# Side-chain choices in a minibinder against a Brevundimonas Rap1a protein

Target, a Rap1a immunity protein domain-containing protein from Brevundimonas (possibly a single domain): MSSLISSLIMAASLSVSSPTIALQDPVSQADRNDLECIALFALMASDPAEQVSGSVGMVYYLGRLEGRNPGTDQVRRFYTWASTYTDAEIGAMIERAAPRCGREMQTLGNTMITVGREMSQGS

Starting minibinder, 94 residues: SKKELAEGIADGLIKVLKIANKNGLITDEQADKYINILNSVDVDNPSKDDIDKQAKVIFFGGFVLGQAKDKDIAGAISENLGKAIAKFFELLDQ

The predicted pose of the binder on its target:
Amino acid sequence: MSSLISSLIMAASLSVSSPTIALQDPVSQADRNDLECIALFALMASDPAEQVSGSVGMVYYLGRLEGRNPGTDQVRRFYTWASTYTDAEIGAMIERAAPRCGREMQTLGNTMITVGREMSQGS
Amino acid sequence: SKKELAEGIADGLIKVLKIANKNGLITDEQADKYINILNSVDVDNPSKDDIDKQAKVIFFGGFVLGQAKDKDIAGAISENLGKAIAKFFELLDQ
């Protein structure tokens, strides 16, 4: 029973796409890094106590993937990528990635501070 | 501390809501709804559910930012929403 993969499927079901586990794209390091963060936040979103927090992170990283790979079904791409790993491998990837994902989200907030200040002050 | 972070998150989000309301991006009812959610958060000892309440308002703040047409208003919202986001993910790391 793939509880981690099942949890990831449940968290992403709001996207309404059916996964098709048949294709594997060449995945750049930047895309791999972002896919790992999607896995982290999807696992968070599978917990009712953290569902909205996980959704915030998931949406951000899906947006990063779309920006680099416009026109690809990013939800299907994520499921295809995740399905090539066991639950144990996914868990280990999430554990290793979590500090980086948190720092990247903090950096987003700090960028929003800087840019917002500049926009409202005209500089 | 967790308390300082939770307070800072709430402060940033309240400012987002008030700026949005003052500038007609949201109604008084919408502002009151989300301020009440923030006021229900136990900032002294935030639970996971309390943190998730703040995440709901962050999500709404992103939508509000996307609706702002005036760059000064968008900038002010972005600054305060950014403060909340940075502190929110710092809090999650604890």
């Amino acid at each position: 029973m793939s509880s981690l993969i099942s949890s990831l499927i449940m968290a992403a079901s709001l996207s309404v796409s059916s996964p098709t586990i048949a294709l594997q794209d060449p995945v750049s390091q930047a895309d791999r890094n972002d896919l790992e963060c999607i896995a982290l936040f999807a696992l968070m979103a599978s917990d009712p106590a953290e569902q909205v927090s996980g959704s915030v992170g998931m949406v951000y990283y899906l947006g990063r993937l779309e920006g680099r790979n416009p026109g690809t079904d990013q939800v299907r791409r994520f499921y295809t990528w995740a399905s090539t790993y066991t639950d144990a491998e996914i868990g280990a990837m999430i554990e290793r990635a979590a500090p980086r994902c948190g720092r990247e989200m903090q950096t987003l907030g700090n960028t929003m501070i800087t840019v917002g200040r500049e926009m409202s002050q005209g500089s | 501390s967790k308390k300082e972070l939770a307070e800072g998150i709430a402060d940033g989000l309240i400012k987002v809501l008030k700026i949005a309301n003052k500038n007609g991006l949201i109604t008084d009812e919408q502002a009151d709804k989300y301020i009440n959610i923030l006021n229900s958060v136990d900032v002294d000892n935030p639970s996971k559910d309390d943190i998730d309440k703040q995440a709901k308002v962050i999500f709404f703040g992103g939508f509000v930012l996307g609706q702002a047409k005036d760059k000064d208003i968008a900038g002010a919202i972005s600054e305060n929403l950014g403060k909340a986001i940075a502190k929110f993910f710092e809090l999650l790391d604890q």

The site has two parts. Binder helix 3 faces the target's D47–E50 loop and the helix that follows it, while binder helix 4 lies mainly along the target helix running from M105 to S120. All structures and binding effects described here are computational predictions, not measurements. Each design modifies the best one so far, called the reference, and is compared with it. Substitutions are always in the binder.

## 1. F59Y

F59, in helix 3, rests against target S55 and V56. Tyrosine ranks about the same, so the starting design remains the reference. Y59 has no stable partner, and binder F89 loses target V56, suggesting that this packing is dispensable here.

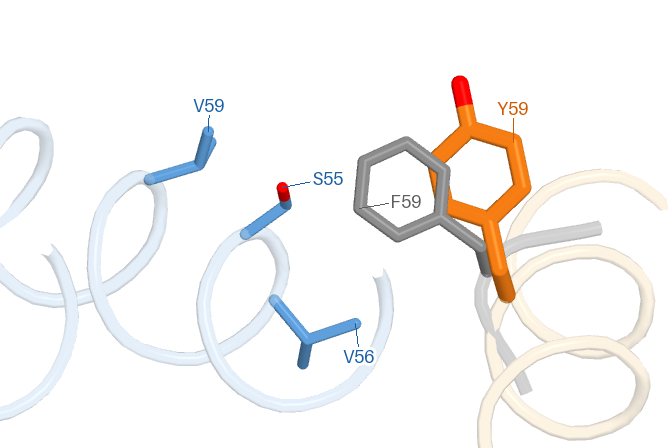
F59Y near target S55, V56 and V59, with the old side chain gray, the new one orange and target residues blue. Throughout, dashed lines are the polar contacts of just the one model drawn; the discussion ignores those that don't recur across predictions.

## 2. D72K

D72, in helix 4, grazes target M119 and S120. With lysine, predicted affinity is higher, and this becomes the reference. K72 packs against target S120, while binder E79 loses target I113. Longer reach may explain the gain, though the charge reversal could also contribute.

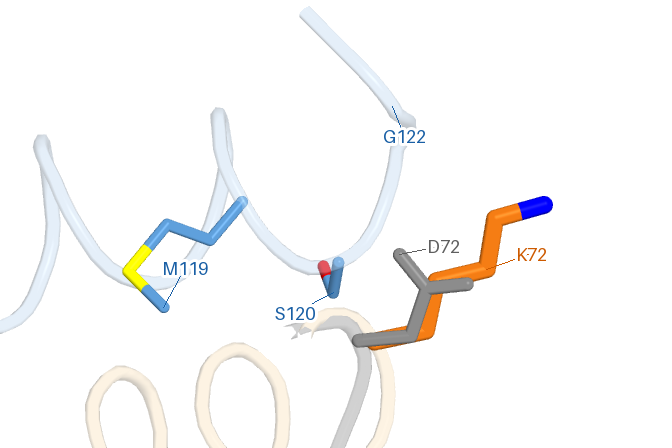
D72K beside target M119, S120 and G122.

## 3. D52R and S78W

D52, in helix 3, contacts target A49, E50 and V52 and hydrogen-bonds to the V52 and S53 backbone and the S53 side chain. S78, in helix 4, bonds to the target M112 backbone. The pair ranks far worse, with no reliable binding pose. Arginine cannot replace aspartate as a hydrogen-bond acceptor, and tryptophan needs much more room than serine, so either could be responsible.

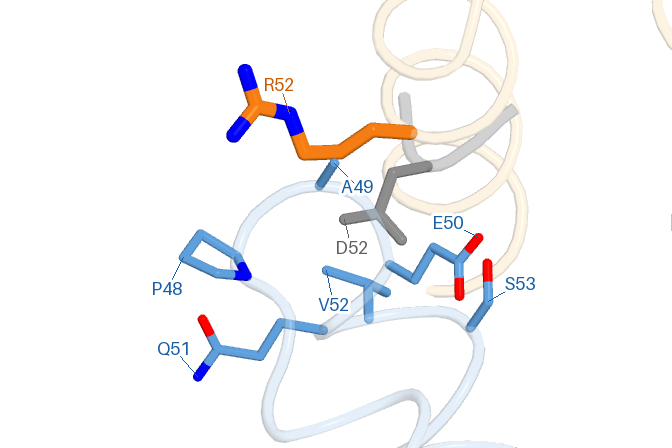
D52R against target P48 through S53.

## 4. G62L

G62, in helix 3, has no consistent contact with the target. The modelled interaction gets much stronger with leucine, which is carried forward. L62 only brushes target M112, too little to explain the gain. Leucine favors helices far more than glycine does, so it may steady the binder's own fold.

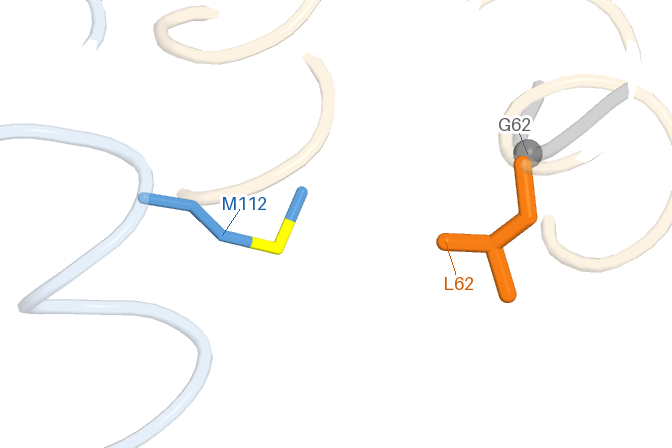
G62L near target M112.

## 5. F89D

F89, in helix 4, nestles against target F41, V56 and M105. Aspartate is expected to hurt badly, and the binder can no longer be placed with confidence. The likely cause is trading a large nonpolar ring for a charge that is costly to bury in a hydrophobic patch.

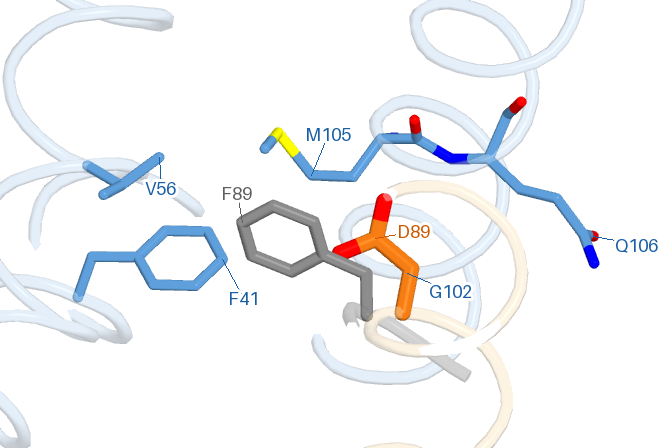
F89D among target F41, V56, G102, M105 and Q106.

## 6. G75M

G75, in helix 4, lightly touches target G116, R117, M119 and S120. Predicted affinity is far lower with methionine, and no dependable pose emerges. The two helices probably approach too closely here to admit a long side chain.

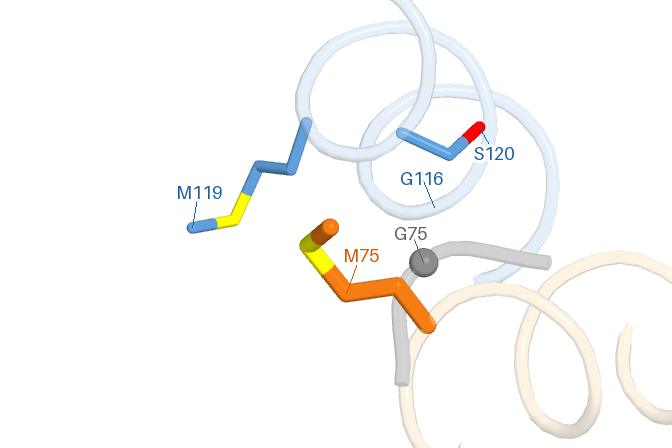
G75M opposite target G116, M119 and S120.

## 7. D49N, E79A and D93E

Binder D49 skims target A49. E79 packs against target I113, G116 and R117, forming a salt bridge with the arginine, and D93 hydrogen-bonds to target Q106. Together the substitutions rank worse.

N49 changes little, A79 keeps only target G116, and E93 retains target Q106 while reaching G102 and the R103 backbone. Losing the salt bridge plausibly outweighs those additions, even though binder K83 no longer sits near the like charge of target R117. No substitution is tested alone.

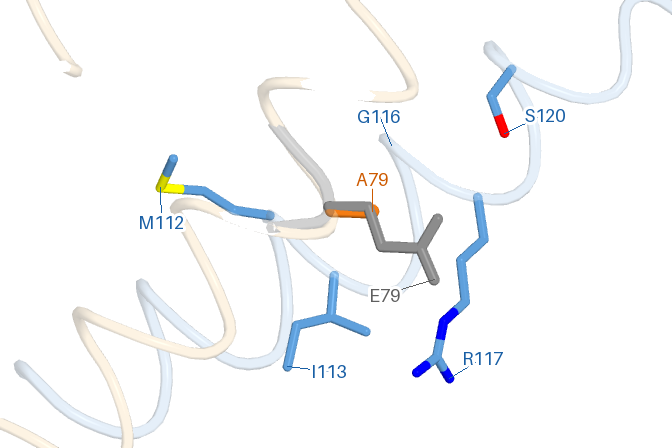
E79A facing target I113, G116 and R117.

## 8. I51Y and S78W

I51, in helix 3, just reaches target S53, and S78 bonds to the target M112 backbone. The modelled interaction gets much weaker. Y51 remains peripheral, while W78 exchanges the hydrogen bond for packing against target M112, V115, G116 and M119. The large ring may wedge the helices apart despite its added contacts, although Y51 could share the blame.

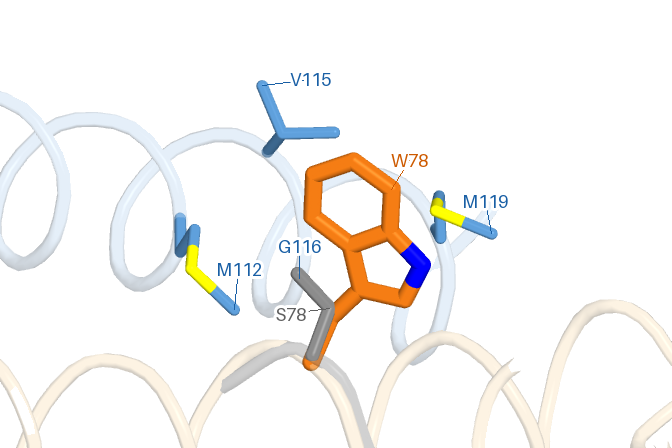
S78W against target M112, V115, G116 and M119.

## 9. K48E

K48, in helix 3, lies against target A49 and forms a salt bridge with target E50. Reversing its charge ranks far worse. E48 sits near target D47 and E50, so attraction to this acidic loop probably turns into repulsion.

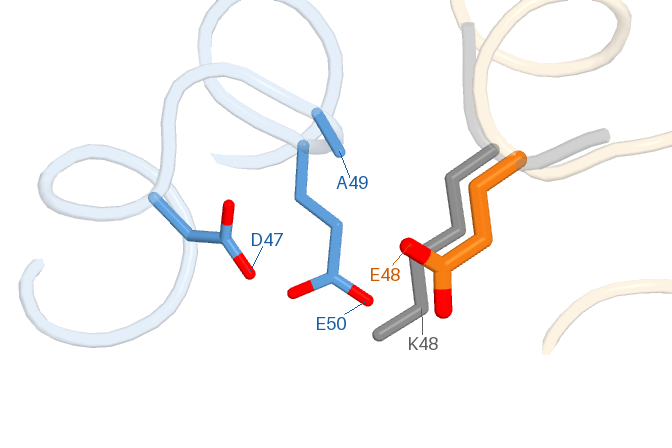
K48E beside target D47, A49 and E50.

## 10. D52Y and K71F

In the reference, D52 hydrogen-bonds to the target's Q51–S53 backbone and S53 side chain, while K71, in helix 4, leans on target M119. The two aromatics are expected to hurt severely, and the pose becomes uncertain. As in design 3, loss of the aspartate's hydrogen bonds is a likely cause, but a second substitution clouds the comparison.

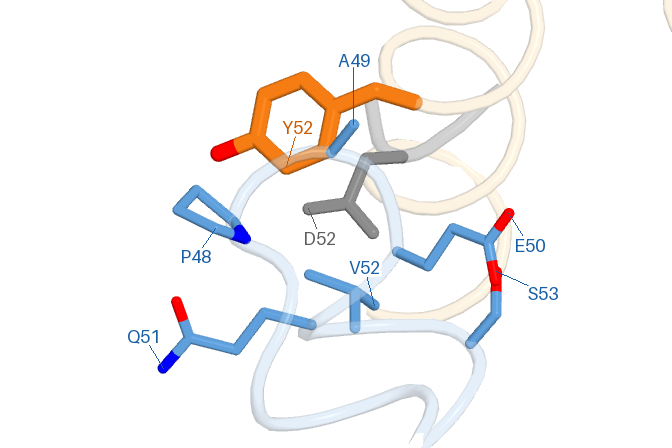
D52Y alongside target P48 through S53.

## 11. K71Y

Here only K71, which touches target M119, changes. Predicted affinity is lower. Tyrosine still packs against that methionine, so the contacts do not explain the loss.

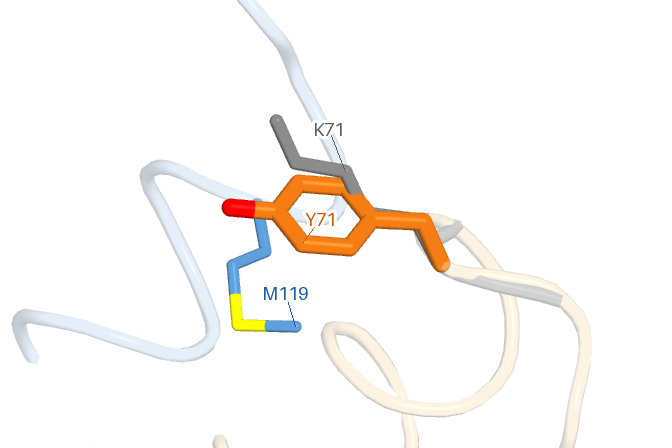
K71Y next to target M119.

## 12. K71W

The same lysine beside target M119 becomes tryptophan. This design ranks worse. W71 keeps the contact, and binder L92 gains target M44. The contacts again offer no cause, but aromatic rings seem poorly suited to position 71.

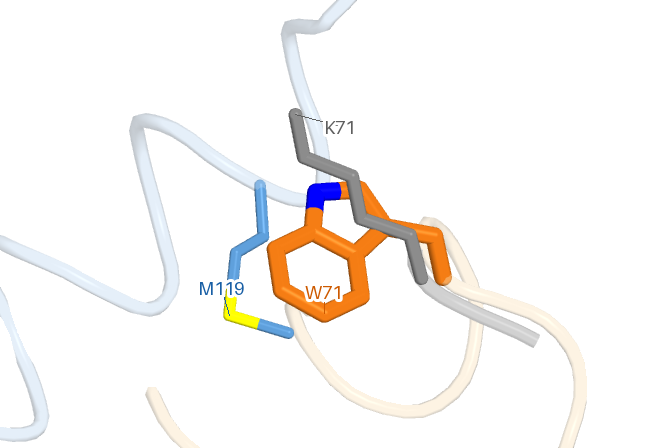
K71W next to target M119.

## 13. K71P and D93M

At opposite ends of helix 4, K71 contacts target M119 and D93 hydrogen-bonds to target Q106. The modelled interaction gets stronger, giving a new reference.

P71 only grazes target M119 and S120. M93 gives up the hydrogen bond to pack against target F41 and G102, and binder L92 gains target M44 and S53. Extra nonpolar packing may be the benefit, and proline is often tolerated near a helix's start, but their contributions cannot be separated.

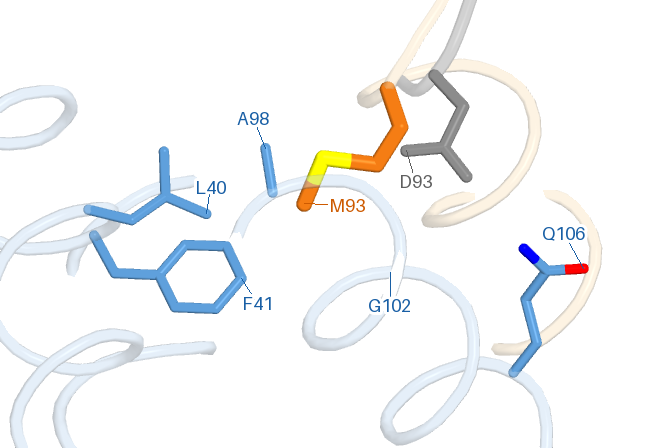
D93M among target L40, F41, A98, G102 and Q106.

## 14. D49E, K83Q and A86E

Binder D49 brushes target A49, K83 rests on target I113 near the positively charged R117, and A86 touches target G109. The combination is expected to help and becomes the reference.

E49 now packs against target A49, Q83 keeps target I113 without the like-charge pairing, and E86 keeps target G109 while hydrogen-bonding to Q106. Binder M93 shifts from target F41 to A98. Reduced repulsion and the new hydrogen bond are both plausible contributors.

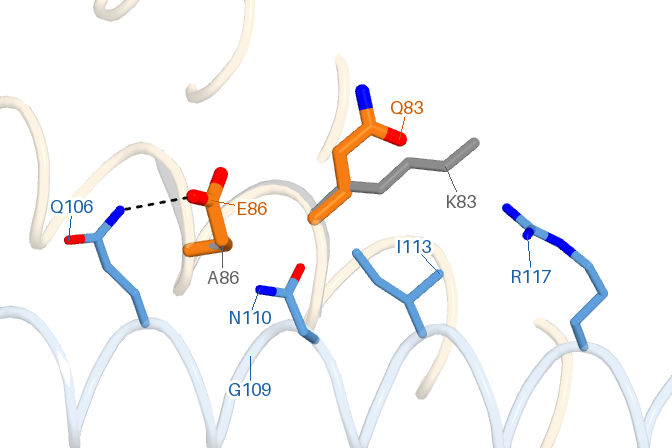
A86E and K83Q along target Q106, G109, N110, I113 and R117.

## 15. S78Q and F88Y

S78 bonds to the target M112 backbone, and F88, also in helix 4, lies against target S53. Predicted affinity is much lower.

Q78 keeps the bond and adds packing against target M112 and G116, while Y88 hydrogen-bonds to target S53. However, binder D52, A55 and K56 lose contacts with target Q51, S53 and V52, respectively. One or both larger side chains may be displacing helix 3.

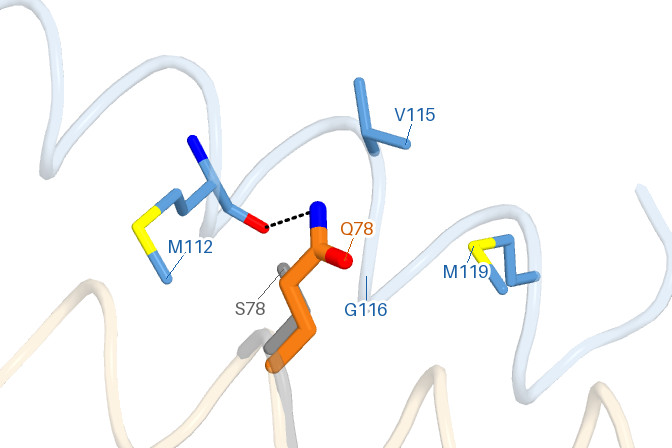
S78Q near target M112, V115, G116 and M119.

## 16. A55Y, G75L and Q83F

A55, in helix 3, fits against target V52 and S53. G75 skims the target helix around G116, and Q83 contacts target I113. This design ranks far worse and yields no trustworthy pose. Crowding at either small residue is plausible, and design 6 already points to position 75.

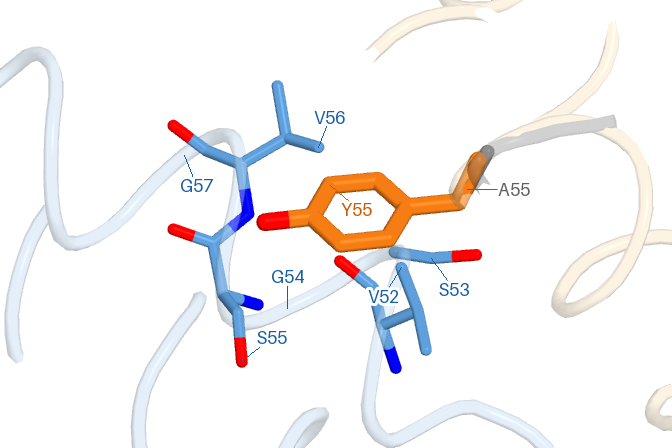
A55Y, laid onto the earlier design's pose, beside target V52 through G57.

## 17. E49W, F59H and M93Y

Binder E49 touches target A49, F59 covers target V52, S55 and V56, and M93 meets target A98 and G102. The modelled interaction gets much weaker.

W49 adds target P48 and Y93 adds target L40, but H59 barely reaches target V52. Binder F89 and L92 also lose target V56 and S53, respectively. Disrupted central packing may be responsible, although design 1 tolerates similar losses, so histidine cannot be singled out.

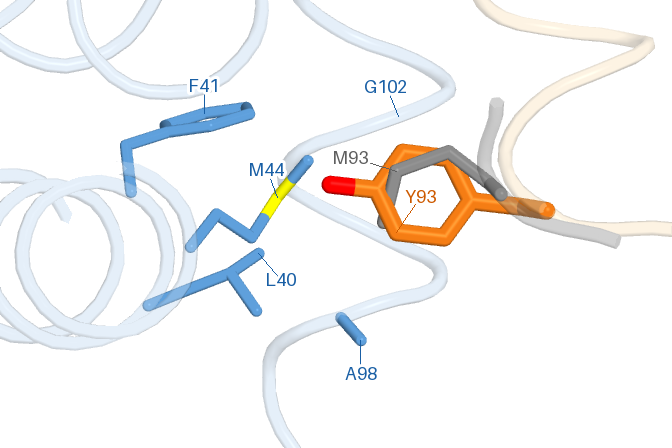
M93Y among target L40, F41, M44, A98 and G102.

## 18. Q83L

Q83 rests against target I113. Leucine leaves predicted affinity essentially unchanged, so the reference keeps glutamine. L83 makes the same contact, suggesting that extra hydrophobicity adds little here.

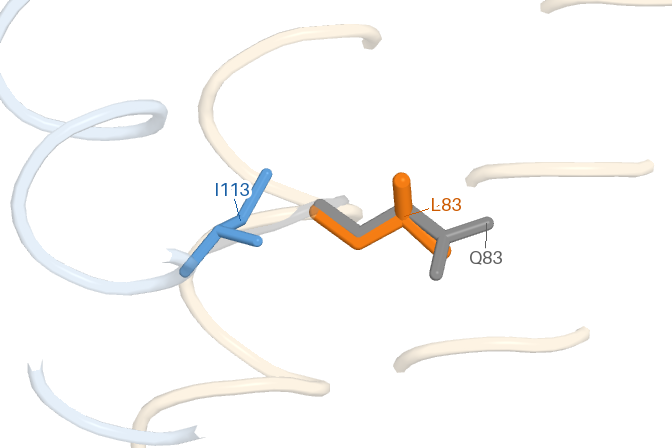
Q83L beside target I113.

## The best design and what the target wants

Design 14 is the best overall, ranking far better than the start, with a confidently predicted interface. It carries D49E, G62L, K71P, D72K, K83Q, A86E and D93M.

Its sequence: SKKELAEGIADGLIKVLKIANKNGLITDEQADKYINILNSVDVDNPSKEDIDKQAKVIFFGLFVLGQAKDPKIAGAISENLGQAIEKFFELLMQ

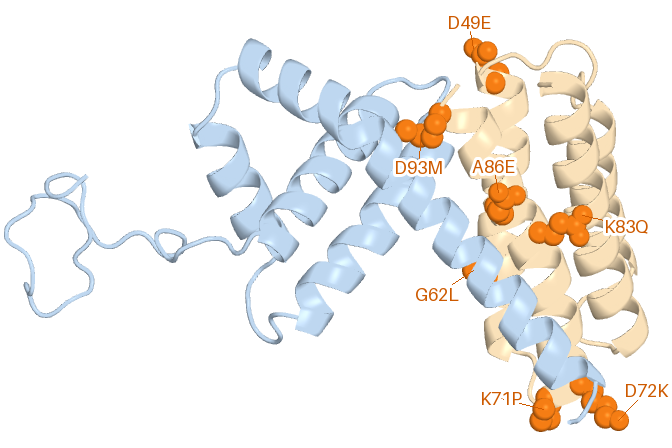
The final complex, with the target pale blue, the binder pale orange and side chains that differ from the start as orange spheres.

On binder helix 3, the predictions favor a positive K48 facing the acidic loop and leucine over glycine at 62. They also appear to favor D52 accepting backbone hydrogen bonds and a small residue at 55, though that evidence comes from combined substitutions.

On binder helix 4, they favor hydrophobic F89 against target F41, V56 and M105, glycine at 75, and lysine over aspartate at 72. Combined substitutions support a small hydrogen-bonding S78, E79 paired with target R117, a neutral residue at 83, E86 reaching target Q106, and M93 together with P71.

The predictions argue against acidic residues at binder positions 48 and 89, aromatics at 71, and bulk at 75 and probably 78. Where the helices run close together, leaving room appears to matter more than adding contacts.